Q: What chemical problem does this site pose?

A: The target, ribosomal-protein-serine acetyltransferase from Edwardsiella, offers an exposed strand edge beside a surface where arginines and acidic groups mingle with small hydrophobic patches. A binder has to satisfy backbone hydrogen bonds while accommodating that mixed chemistry. All structures and outcomes here are computed predictions, not measurements.

Q: The target sequence is: MQHTILQAGPELQLIPAHPRFAQALFTLVEQNREYLCRFLSWPHSMVHVDNLSQSLHAQAEAHHAGSARHYIIHYQQHCIGVIALNSIDHQRRCAPIGYWLAQSYQGKGLISASLQALMQHYVARREVTRFVIQCISDNLRSNAVARRNGFTLVETRHQACELEGIRYDQNTYLRRFD

The starting minibinder is: MDVEKNIISYIVYEGKKYVRVKYKGKIYLFRKTEDGEYILLGTYPEEYLENSHIIIIDDIENQ

Modelled complex:
């Protein structure tokens, strides 16, 4: 295996995205669609495993190229979600973080451990020194994750996000290692 | 323009306050002084907001 698996804790690994995970992730999305759609738009259209397989292929290519970094979160040998540097500005060493977990795995510290492992790895490689989390201001869980993991609220934009015809405020959180 | 009536976002960075203002298709970044005055730092096209996480850091740090 030429891509580094990140060890994030006991029985917790971040495994580079690959189309081989398509069925496991699709099953997870199906089981969690309503939960994920509360604050995400893409689960509405993820209706076939082939859509996810195509996305995972593109993610694997971006991961190889270094334009993004995409991981499947594995906990106790189960696929439980994803975490990513959705894009990387290599000149500014800045990257926005995106993630989701299946509902049943919330509240166990797994996202915090995954964030720490991801950030530590790319800081050590001198690839990223500034991480960003953006979330809808009403998404209390995501805001709490950012604050709990040492991110500082730097901007609130009024009505910057739209989900199903309703506009929401967006918070931007920043964590720096430079 | 009336800065306060057109504010679209509030920024706090390293103990200093900033606002973004949208007016006639452009985005303006101001620093808000402790005296309540607004100092213009930059002007941008509206589409620039799609990269705001990078631009906020870059523009503020280049002051």
């Amino acid at each position: 295996m030429q891509h580094t698996i990140l060890q994030a804790g006991p029985e917790l690994q971040l495994i580079p995205a690959h189309p081989r995970f398509a069925q496991a992730l699709f099953t997870l999305v199906e089981q969690n669609r309503e939960y994920l759609c509360r604050f995400l738009s893409w689960p509405h259209s993820m209706v076939h495993v082939d859509n996810l397989s195509q996305s995972l292929h593109a993610q694997a290519e971006a991961h190889h190229a270094g334009s993004a970094r995409h991981y499947i979160i594995h906990y106790q040998q189960h696929c439980i979600g994803v975490i990513a540097l959705n894009s990387i500005d290599h000149q500014r060493r800045c990257a926005p973080i995106g993630y989701w977990l299946a509902q049943s795995y919330q509240g166990k510290g797994l996202i915090s451990a995954s964030l720490q492992a991801l950030m530590q790895h790319y800081v050590a490689r001198r690839e990223v020194t500034r991480f960003v989390i953006q979330c809808i201001s009403d998404n209390l869980r995501s805001n709490a994750v950012a604050r709990r993991n040492g991110f500082t609220l730097v901007e609130t934009r009024h009505q910057a996000c739209e989900l199903e015809g309703i506009r929401y405020d967006q918070n931007t959180y920043l964590r720096r290692f430079d | 323009m009336d800065v306060e009536k057109n504010i679209i976002s509030y920024i706090v960075y390293e103990g200093k306050k900033y606002v973004r203002v949208k007016y006639k298709g452009k985005i303006y970044l101001f620093r808000k002084t402790e005296d309540g005055e607004y100092i213009l730092l930059g002007t941008y096209p509206e589409e620039y907001l799609e990269n705001s996480h990078i631009i906020i850091i870059d523009d503020i740090e280049n002051q």

How do they meet?

A: The binder's first strand pairs with target residues V154 to H158, while its second helix lies near target R92 and R130. Residues numbered up to 63 are the binder's, and higher numbers are the target's. Each mutant is built on and compared with the working design, the best so far.

Q: In that first strand, I11 packs against E155, while Y13 rests on V154 and L174 and hydrogen-bonds to R176. What do I11D and Y13M do?

A: Predicted affinity decreases sharply, and no reliable pose emerges. Aspartate may repel E155, and methionine lacks tyrosine's hydroxyl, but their effects cannot be separated.

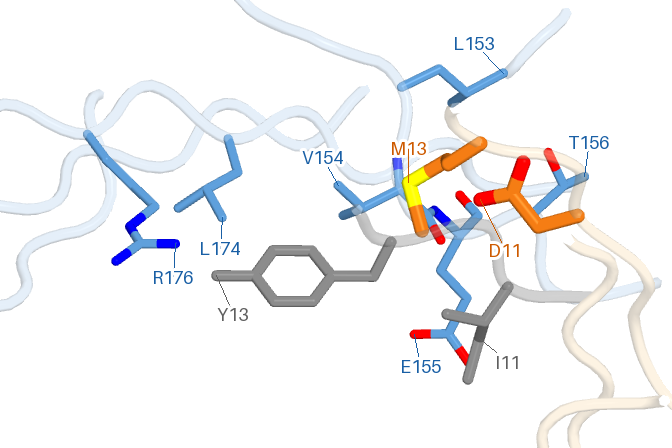
I11D and Y13M overlaid on the earlier pose near V154, E155, L174 and R176, with old side chains gray, new ones orange and target residues blue. These views use one predicted model apiece and draw its polar contacts as dashes; the discussion ignores those that don't recur across predictions.

Q: And Y13A alone, at the tyrosine touching V154, L174 and R176?

A: Predicted affinity decreases, leaving the binder's placement uncertain. A methyl group probably replaces neither the ring's packing nor its hydroxyl's hydrogen bond.

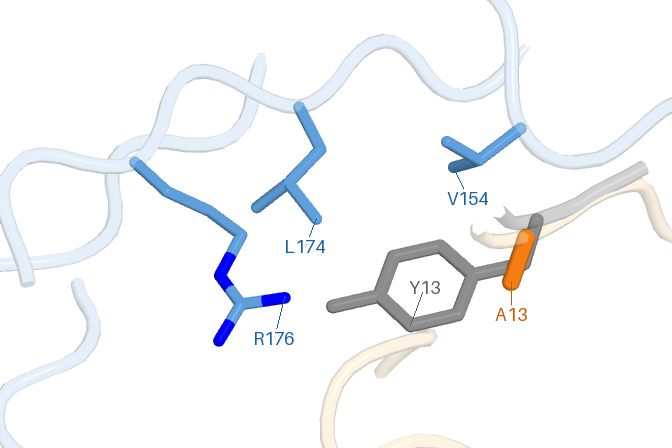
Y13A with V154, L174 and R176.

Q: Y10 pairs with the T156 backbone and leans on H158. How does Y10K fare?

A: It brings a large decrease in predicted affinity. There is no trustworthy pose to inspect, though a positive charge may be unwelcome near H158 and R157.

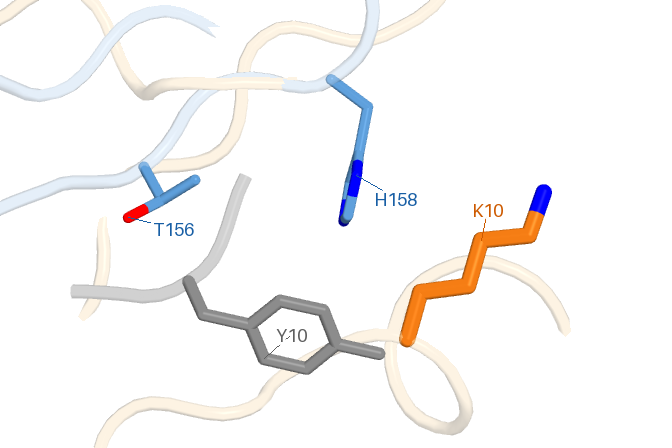
Y10K overlaid on the earlier pose beside T156 and H158.

Q: S9 hydrogen-bonds to E155 and touches R157; I54, in the second helix, packs against D89 and R92. What about S9Q with I54Q?

A: Predicted affinity decreases steeply, with no convincing arrangement of the chains. Glutamine might crowd serine's small space or pack less well than isoleucine; either could be responsible.

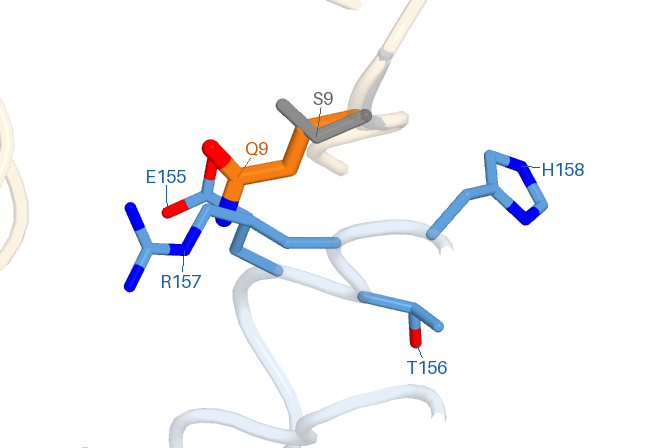
S9Q overlaid on the earlier pose near E155 and R157.

Q: What if Y10, with its T156 pairing and H158 packing, is changed by Y10D?

A: Predicted affinity increases, and this becomes the working design. D10 keeps the backbone pairing and hydrogen-bonds to H158. Taken with the lysine result, this suggests that a short, negative acceptor suits the position.

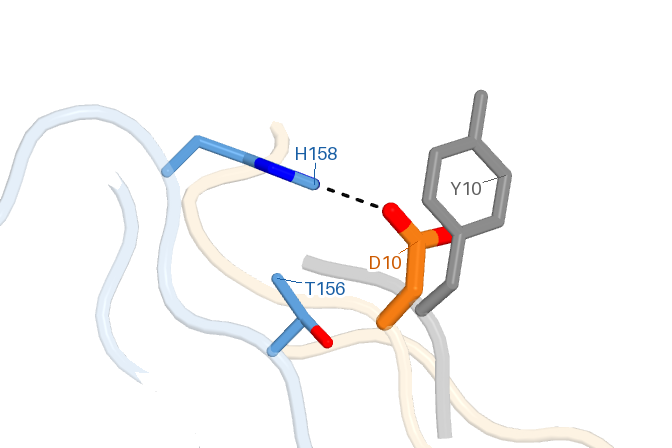
Y10D beside T156 and H158.

Q: I11 packs on E155, the second strand's R20 forms a salt bridge with it, and I56 now has no steady partner. What follows from I11T, R20A and I56N?

A: A large decrease in predicted affinity, without a dependable pose. Disturbing two contacts with E155 at once is a plausible cause, but no change is isolated.

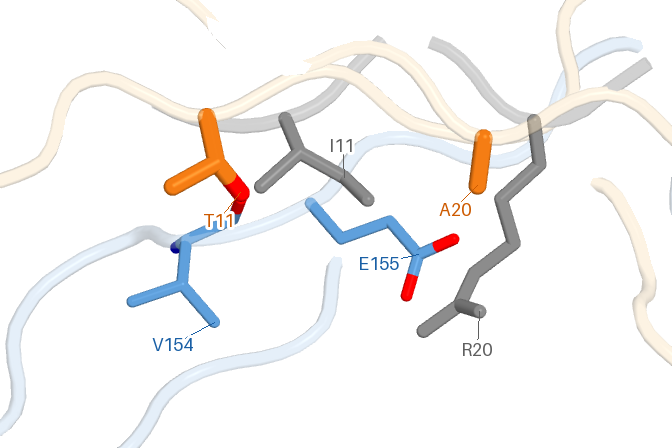
I11T and R20A overlaid on the earlier pose near V154 and E155.

Q: In the working design, neither H53 nor I55 in the second helix holds a steady contact. What do H53V and I55D give?

A: Predicted affinity increases, so both are kept. The pose shifts: V53 grazes E155, and D55 forms salt bridges with R92 and R130, despite lying near the like-charged D89. E50 also pairs with R157, D58 with R130, and I54 packs on V154. Better charge matching may explain the gain, though credit belongs to the pair.

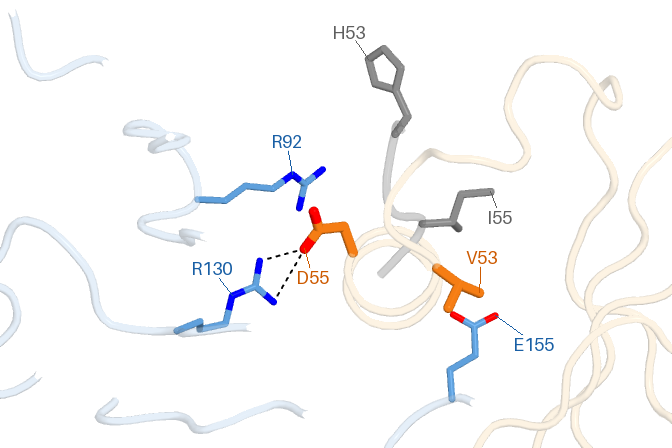
H53V and I55D near R92, R130 and E155, with the old binder overlaid on the new pose.

Q: I7, in a loop, only brushes H158, while D55 bridges R92 and R130. What about I7L with D55N?

A: Predicted affinity is essentially unchanged, and neither is adopted. L7 packs on H158; N55 rests against R92 but loses both salt bridges. Added packing and relief from D89's repulsion may offset that loss.

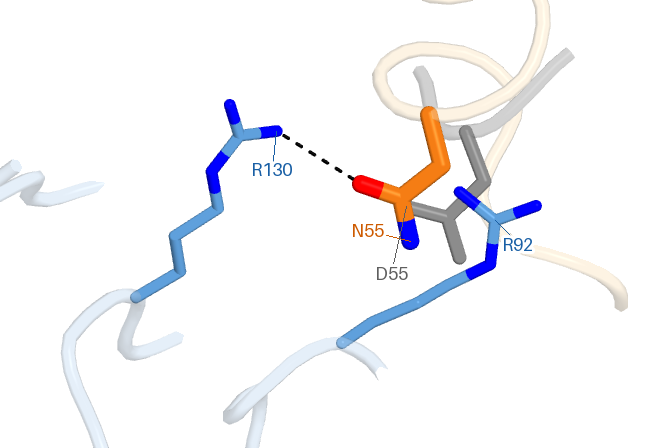
D55N with R92 and R130.

Q: D58, further along the helix, also has a salt bridge to R130. How does D58N compare?

A: Here predicted affinity decreases. N58 makes only glancing contact with R130. Since asparagine is nearly aspartate's size, the missing charge is the likely reason.

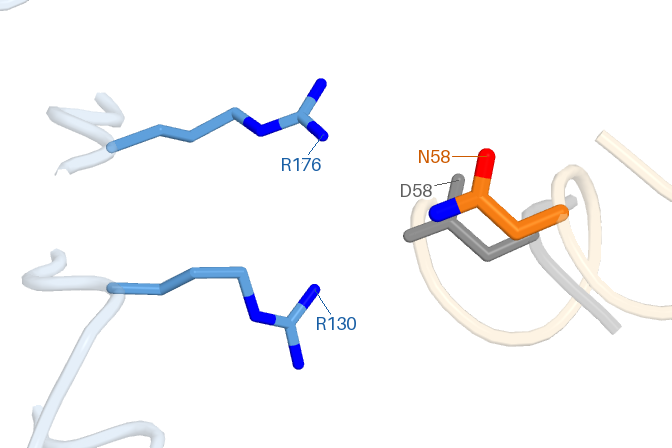
D58N with R130 and R176.

Q: D10 bonds to T156 and H158, Y13 contacts L174 and R176, and I54 packs on V154. What happens with D10K, Y13D and I54K?

A: Predicted affinity decreases greatly, and the complex has no credible pose. Lysine at 10 and loss of Y13 were each unfavorable earlier, and K54 puts charge where hydrophobic packing was, so all three may contribute.

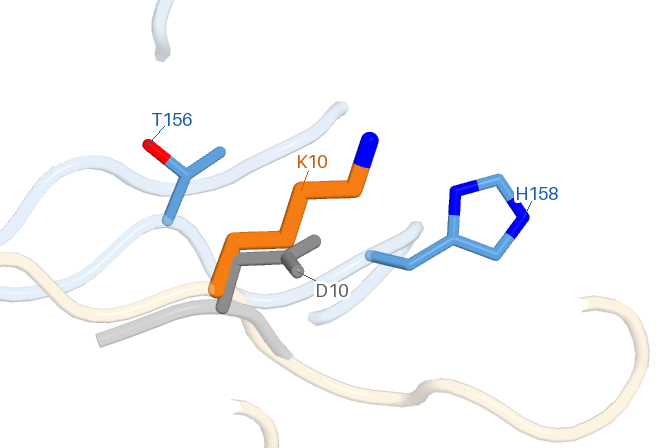
D10K beside T156 and H158.

Q: V12 pairs with the V154 backbone. R20 bridges to E155 but sits near the positive R157. What of V12N with R20F?

A: Predicted affinity stays about level, and the working design stands. N12 preserves the pairing, which uses only backbone atoms, while F20 has no steady partner. V53 gains packing on E155 and T172, and L49 a backbone hydrogen bond to R157, as the E50 bridge and some S9 and I54 packing disappear. R20's bridge seems dispensable in this setting.

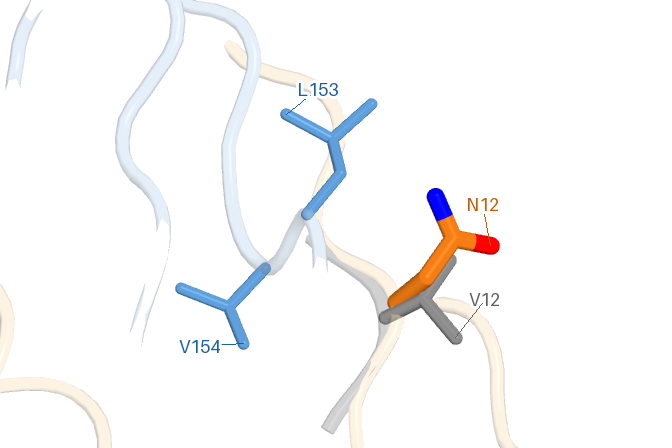
V12N beside L153 and V154.

Q: With R20 bridging to E155 and V53 just grazing it, what do R20H and V53Y do?

A: They decrease predicted affinity. H20 scarcely reaches E155, while Y53 packs on V154, E155 and T172. I54 moves from V154 to R92 and C94, and E50 loses R157. The bulky ring may displace the helix, but the contacts give no clear explanation.

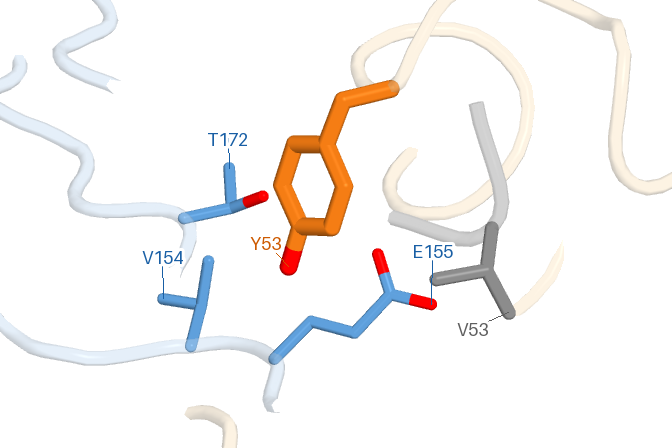
V53Y near V154, E155 and T172, with the old binder overlaid on the new pose.

Q: I8 pairs with the H158 backbone, V21 in the second strand has no steady contact, and L49 in the first helix packs on R157. What about I8Y, V21A and L49Q?

A: An increase in predicted affinity carries all three forward. Y8 retains the pairing, A21 stays off the target, and Q49 makes a backbone hydrogen bond to R157. V53 settles against V154, E155 and T172, although the S9–R157, Y13–L174 and E14–R176 contacts go. Better helix seating may help, but no single change can be credited.

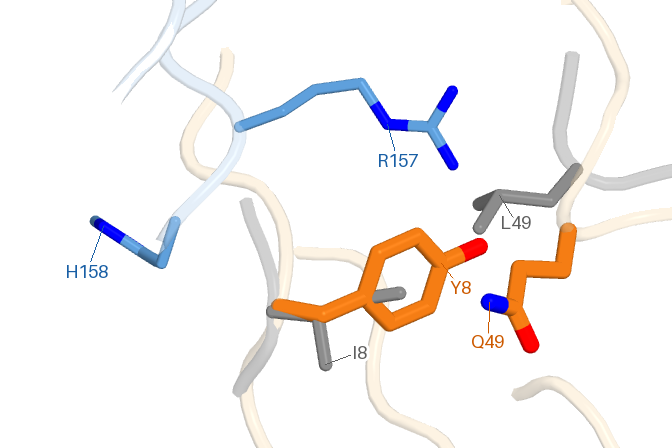
I8Y and L49Q near R157 and H158.

Q: K16, in the second strand, has no steady partner, and E61, in the second helix, bridges to R176. How do K16E and E61W fare?

A: Predicted affinity increases, and both join the working design. Neither new residue holds a target contact, but the loop residue E14 regains its salt bridge with R176. The benefit may be indirect; the contacts alone do not account for it.

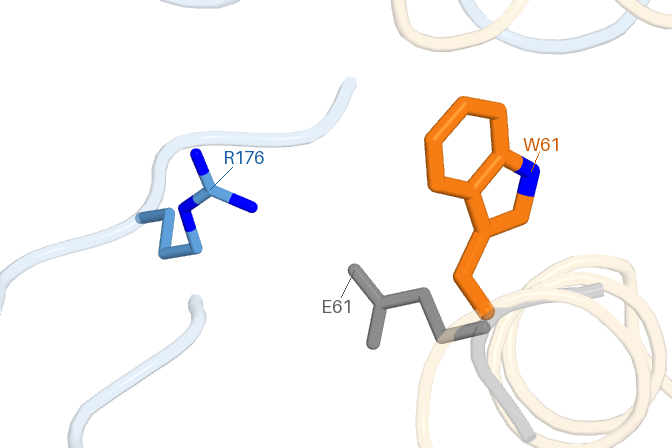
E61W with R176.

Q: Y13 hydrogen-bonds to R176, and V53 packs against V154, E155 and T172. What do Y13W and V53I bring?

A: Predicted affinity decreases markedly, and no reliable pose remains. Tryptophan lacks the hydroxyl, and both replacements are larger, so lost bonding or crowding could be at fault.

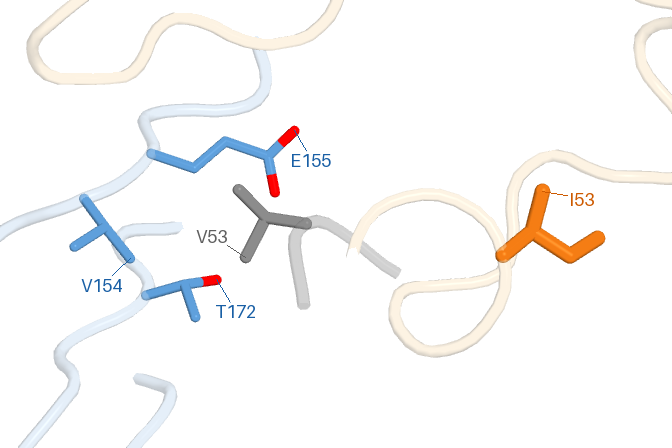
V53I overlaid on the earlier pose near V154, E155 and T172.

Q: Which design is best overall?

A: The one carrying I8Y, Y10D, K16E, V21A, L49Q, H53V, I55D, L49Q's helix partner E50 unchanged, and E61W. Its modelled interface is confident, and its predicted affinity is far above the start's.

Its sequence is: MDVEKNIYSDIVYEGEKYVRAKYKGKIYLFRKTEDGEYILLGTYPEEYQENSVIDIIDDIWNQ

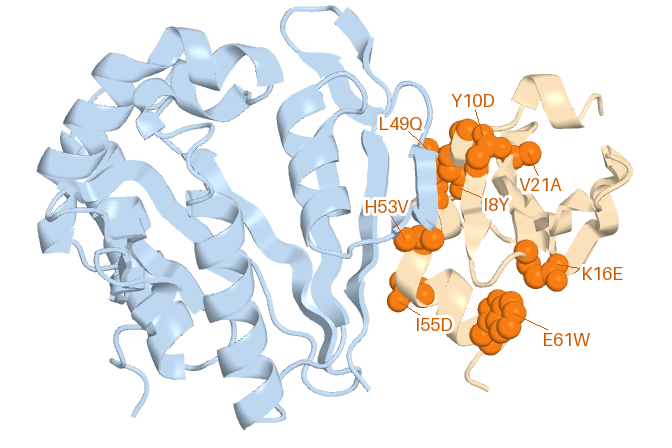
The final complex, with the target pale blue, the binder pale orange and side chains differing from the start as orange spheres.

Q: What does this target want from a binder?

A: The predictions favor a strand whose positions 8, 10 and 12 pair with the backbone of target H158, T156 and V154. Aspartate suits position 10, and tyrosine at 13 reaches R176, supported by glutamate at 14. S9 and I11 meet E155, though neither is tested alone.

In the second helix, they favor compact hydrophobic residues, V53 against V154, E155 and T172, and I54 against C94, V132 and L174. Acids face R92 and R130, with the evidence clearer for D58 than D55.

The predictions argue against lysine at 10, replacing Y13 and neutralizing D58. Larger side chains at 53 and polar ones at 11 or 54 also look risky, though each appears only alongside other changes.